Client: How does a small helical binder grip a patch of strands and loops where greasy side chains lie among amides, a carboxylate and exposed backbone? The target is a MoaD/ThiS family protein from Bacteroidota, and the design is a 73-residue minibinder.

Target sequence: MKIHVLTFGVINEIISDNNFEVESACTVLQLRNYLNTHHTALMELPYLIAVNNAIAPEQLILDAEDEIALLPPFSGG

Starting binder: SRRAAIEELLRAQRGQAGSNSFEDFVRIQKYFFWPYLETEEERRRLEDVLRRGRAGEIKDPDELLREIREVFQ

Consultant: It has to cover nonpolar surface without leaving buried polar groups unpaired. Every structure and binding effect we discuss is predicted by computation, not measured.

Client: With the starting binder as the reference, what do N20S and Y31T do together?

Consultant: Predicted binding is far weaker, with no reliable placement of the binder. Its loop residue N20 only grazes the target, whereas Y31, on helix 2, rests against target A50, N52, N53, A69 and L71 and hydrogen-bonds to E67. Threonine cannot span that surface, which is the likelier cause, though the changes are not separated.

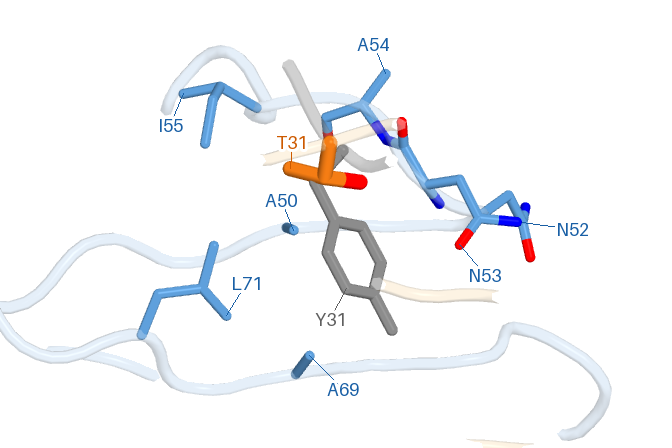
Y31T near target A50, N53 and L71, with the old side chain gray, the new one orange and target residues blue. Here and below, any dashes link polar atoms that lie close in one sampled model; only those that persist from model to model count as bonds in the text.

Client: What about N20L with K30R?

Consultant: This mutant comes out ahead in the prediction and becomes the reference. Binder L20 lightly touches target G9 and P72. On helix 2, K30's salt bridge to target E67 gives way to a glancing contact between R30 and target N53. Binder Q16 also gains a hydrogen bond to the target's P72 backbone. A subtle reseating may help, but neither change can take the credit alone.

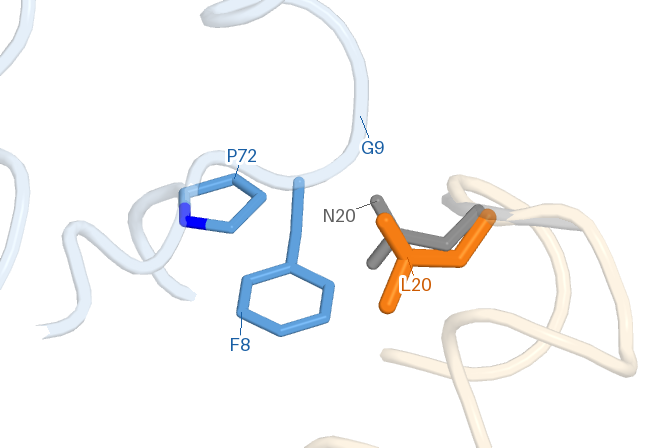
N20L beside target F8, G9 and P72.

Client: And D24N with F32W?

Consultant: The pair is predicted to be very damaging, and no dependable complex emerges. On helix 2, D24 lies against target F8 and hydrogen-bonds to the G9 backbone, while binder F32 nestles among target L48, I55, L71 and F74. Tryptophan may be too bulky there, and asparagine may make a poorer backbone partner.

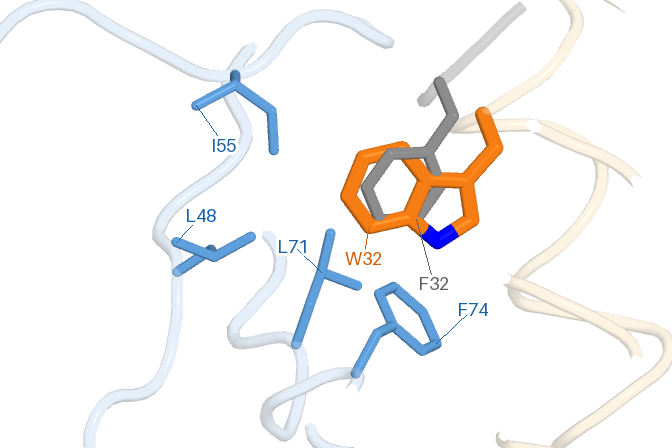
F32W among target L48, I55, L71 and F74.

Client: How does I28Y with R30Y fare?

Consultant: It falls far behind in the prediction, with its binding position uncertain. Binder I28, on helix 2, meets target F8 and L71, while R30 only skims target N53. A tyrosine ring could crowd the space that isoleucine fills, although R30Y may contribute.

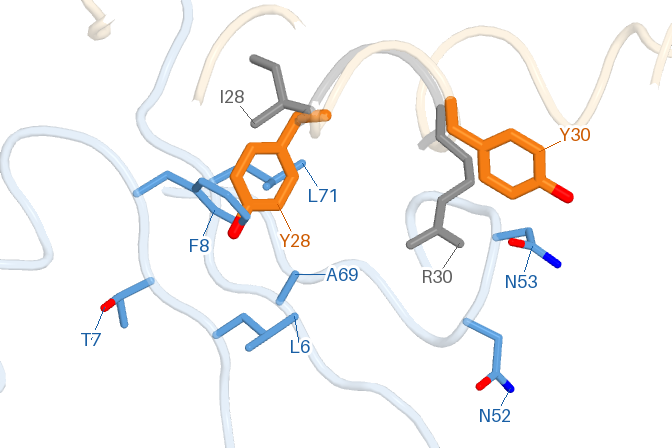
I28Y and R30Y laid onto the reference pose, near target F8, N53 and L71.

Client: What happens with L20F and F32Y?

Consultant: The mutant is predicted to bind more weakly. Binder F20 makes fuller contact than leucine, covering target F8, G9 and P72. However, Y32 keeps only target L71 and F74, losing L48 and I55, and hydrogen bonds from binder G15 and Q16 to the target's P72 to S75 stretch disappear. The added hydroxyl may suit the greasy patch poorly, or F20 may shift the binder.

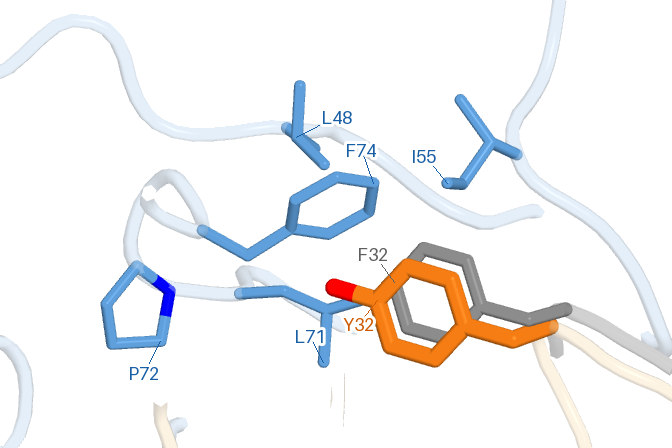
F32Y with target L48, I55, L71, P72 and F74.

Client: And Y31I together with F32M?

Consultant: That is far inferior by the score, and the binder has no trustworthy placement. Both replacements are hydrophobic, but they remove two rings that meet target L71 and the surface around it, along with the hydroxyl that bonds to target E67. Greasiness alone seems insufficient.

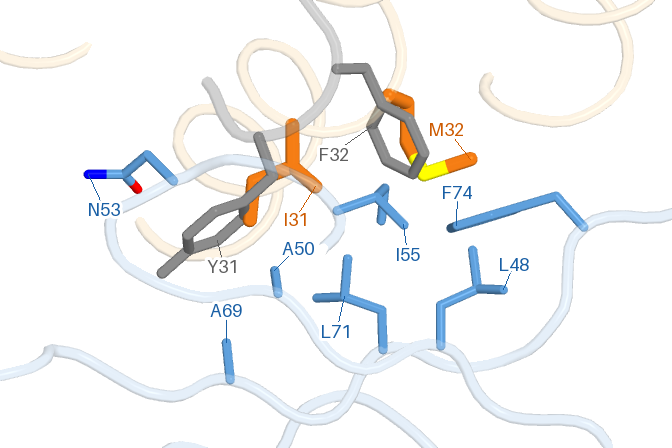
Y31I and F32M near target A50, I55, L71 and F74.

Client: What does D24L do alone?

Consultant: Predicted binding is much weaker, leaving the complex unresolved. Leucine could in principle lie against target F8, but its side chain cannot hydrogen-bond to the G9 backbone. That suggests aspartate's polarity or compact shape matters.

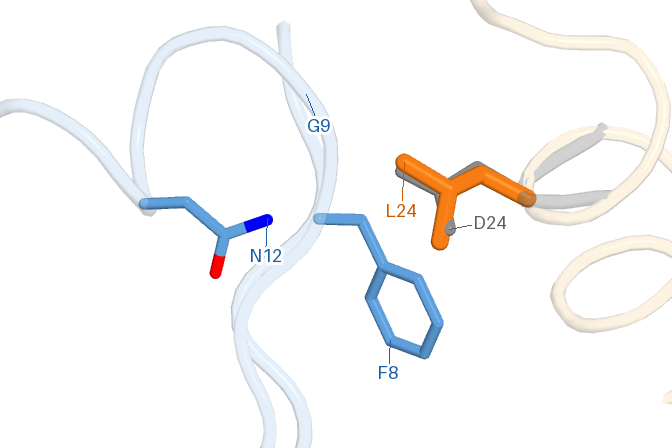
D24L laid onto the reference pose, beside target F8, G9 and N12.

Client: And D24R?

Consultant: It too is predicted to be severely damaging, with no credible docking. Arginine is polar, but it reverses the charge and is much longer. Together with leucine, it suggests that the spot beside target F8 and G9 prefers a short hydrogen-bond acceptor.

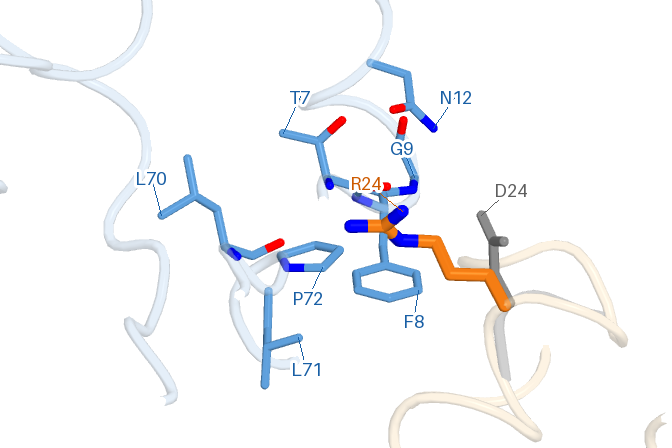
D24R laid onto the reference pose, near target F8, G9, N12 and P72.

Client: What about I28K?

Consultant: The mutant is predicted to bind far more weakly and finds no settled position. Replacing isoleucine against target F8 and L71 with lysine would probably bury a charge without a partner, paying to strip away its water for little return.

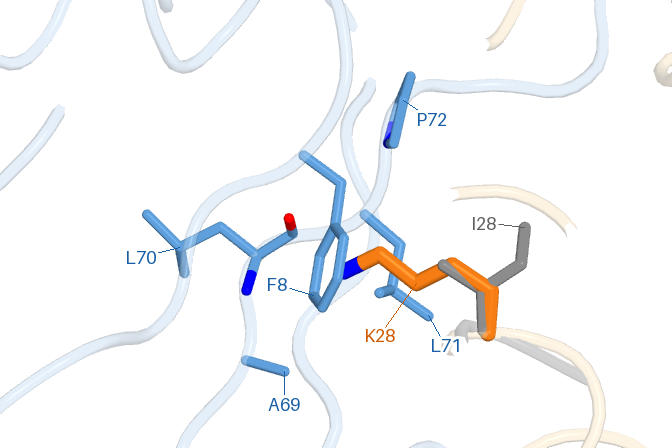
I28K laid onto the reference pose, near target F8, A69 and L71.

Client: How do R27I and R30N do?

Consultant: They come out far behind in the prediction. On helix 2, I27 still rests on target F8 and N30 still grazes target N53, as the arginines do. Elsewhere, binder L9 gains contact with target F74, but binder Y31 loses its contact with target N52 and its hydrogen bond to E67. Disturbing that tyrosine may be the cost, though either change could be responsible.

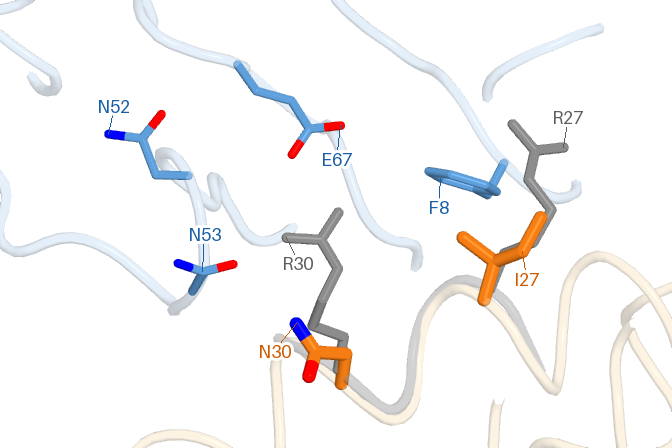
R27I and R30N with target F8, N52, N53 and E67.

Client: What does A55N do?

Consultant: It is predicted to be tolerated, with about the same result, so the reference stays. Neither residue at this helix 3 position keeps contact with the target. Binder Q16 stops resting on target F74, apparently at little cost.

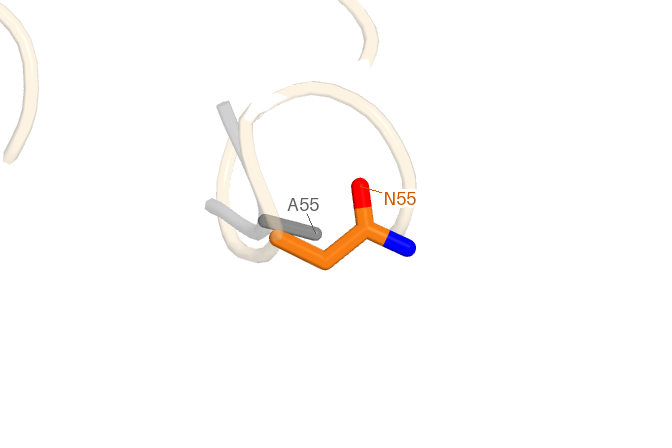
A55N, with no target residue close enough to be drawn.

Client: And G15S?

Consultant: Predicted binding is essentially unchanged, and the change is not kept. On helix 1, glycine's backbone hydrogen bond to target S75 is replaced by serine's faint contacts with target S75 and G77. That bond therefore looks dispensable.

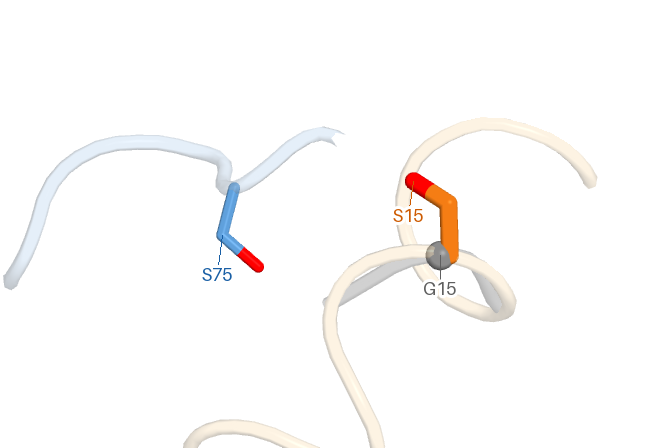
G15S beside target S75.

Client: What about A12L with F32I?

Consultant: This mutant is inferior by the score. On helix 1, A12 lies against target F74, whereas leucine meets target G76 instead. Binder I32 retains target F74 but no longer reaches L48, I55 or L71. Hydrogen bonds from binder G15 to target S75 and from binder Q16 to target P72 also go. The shorter, branched isoleucine plausibly underfills the patch, though A12L may share the blame.

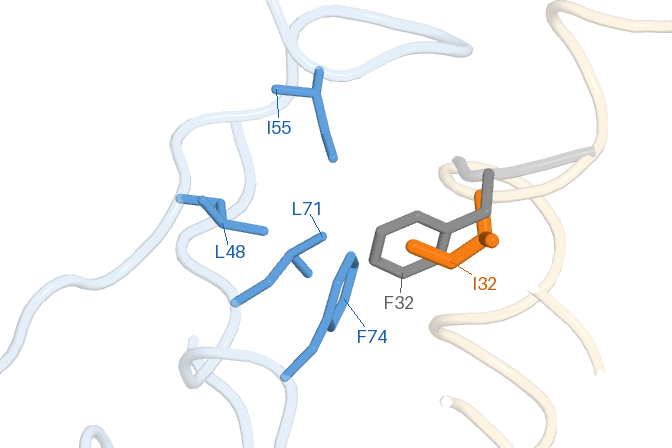
F32I among target L48, I55, L71 and F74.

Client: How does Q13L fare?

Consultant: It is predicted to bind more tightly and becomes the reference, retaining N20L and K30R. On helix 1, glutamine only brushes target F74, while leucine settles against it. This change stands alone, so the gain is its own, probably because a nonpolar side chain covers the aromatic ring better than an amide.

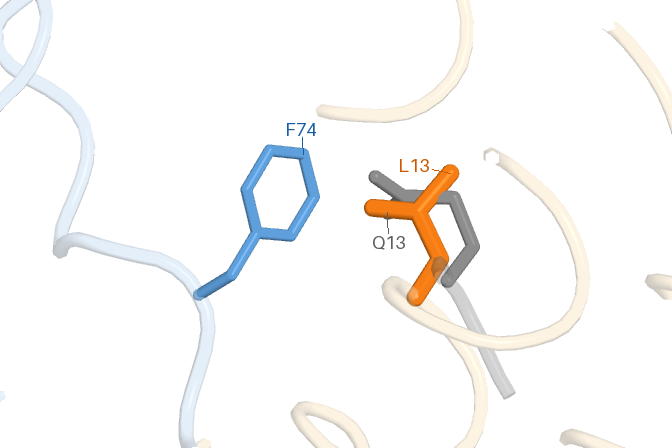
Q13L beside target F74.

Client: And I28Y with P35L?

Consultant: Predicted binding is far weaker than for the new reference, with no clear bound arrangement. The changes alter both I28's fit against target F8 and L71 and the contact that P35, on helix 2, makes with target A54. Both mutants containing I28Y fare badly, consistent with crowding, but neither isolates it.

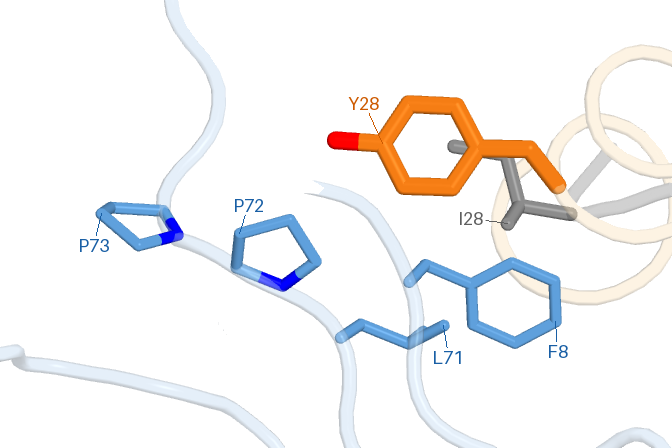
I28Y near target F8, L71, P72 and P73.

Client: What does F32E do?

Consultant: It is predicted to be highly damaging, and the binder cannot be placed reliably. Glutamate removes the ring and offers a carboxylate to target L48, I55, L71 and F74, whose side chains cannot satisfy it. This single change supports what the paired ones suggest: the patch favors phenylalanine's shape and nonpolar character.

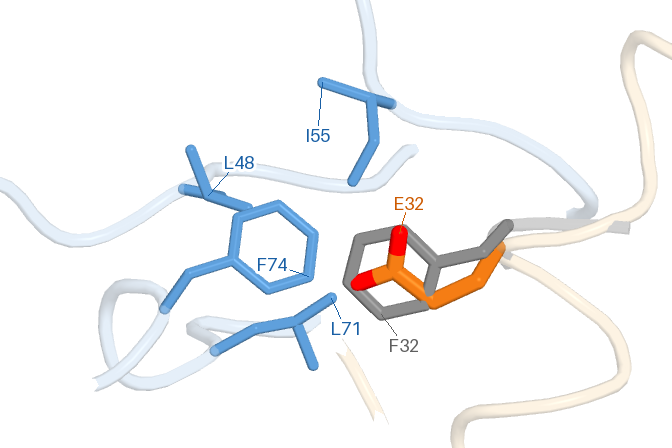
F32E laid onto the reference pose, among target L48, I55, L71 and F74.

Client: And L9N with R30I?

Consultant: The pair comes out far behind in the prediction, without a convincing complex. Binder L9, on helix 1, just reaches target F74, and in this reference R30 hydrogen-bonds to target N53. Isoleucine's side chain cannot make that bond, and asparagine may destabilize helix 1. These modest contacts do not clearly explain so large a loss.

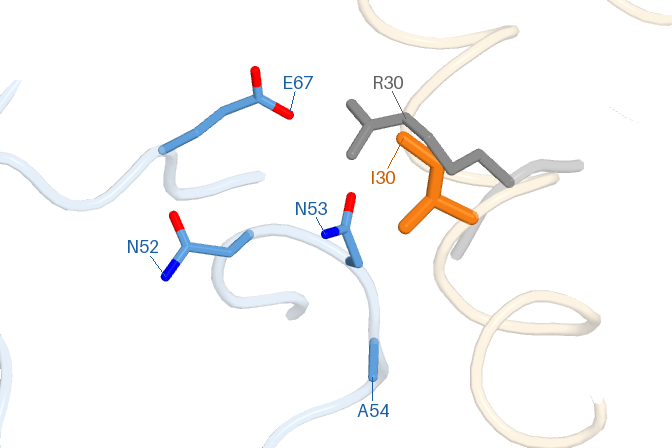
R30I laid onto the reference pose, near target N52, N53, A54 and E67.

Client: Which design is best overall?

Consultant: The one carrying N20L, K30R and Q13L. Its predicted binding is far stronger than the starting binder's, and its interface is modelled with confidence.

Final binder: SRRAAIEELLRALRGQAGSLSFEDFVRIQRYFFWPYLETEEERRRLEDVLRRGRAGEIKDPDELLREIREVFQ

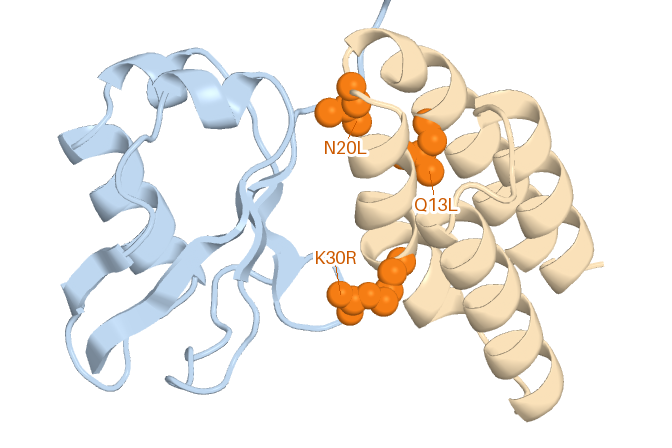
The whole final complex, with the target pale blue, the binder pale orange and the side chains changed by Q13L, N20L and K30R as orange spheres.

Client: So what does this target want from a binder?

Consultant: The predictions favor a closely fitted hydrophobic center on binder helix 2: I28 against target F8 and L71, F32 among target L48, I55, L71 and F74, and Y31 stretching across the target's strands to hydrogen-bond with its E67. Around that center they favor a short acidic residue at binder position 24, beside target F8. The best design also has R27 on target F8, R30 and W34 at target N53, and P35 on target A54, though their separate contributions are untested.

On helix 1, the predictions favor nonpolar cover for target F74, supplied by L13 alongside A12, while binder Q16 bonds to the backbone of target P72 and P73. They argue against charge at binder positions 28 and 32, and against leucine or arginine at 24. Less certainly, because those changes come in pairs, they also argue against enlarging I28, shrinking Y31 or reshaping F32.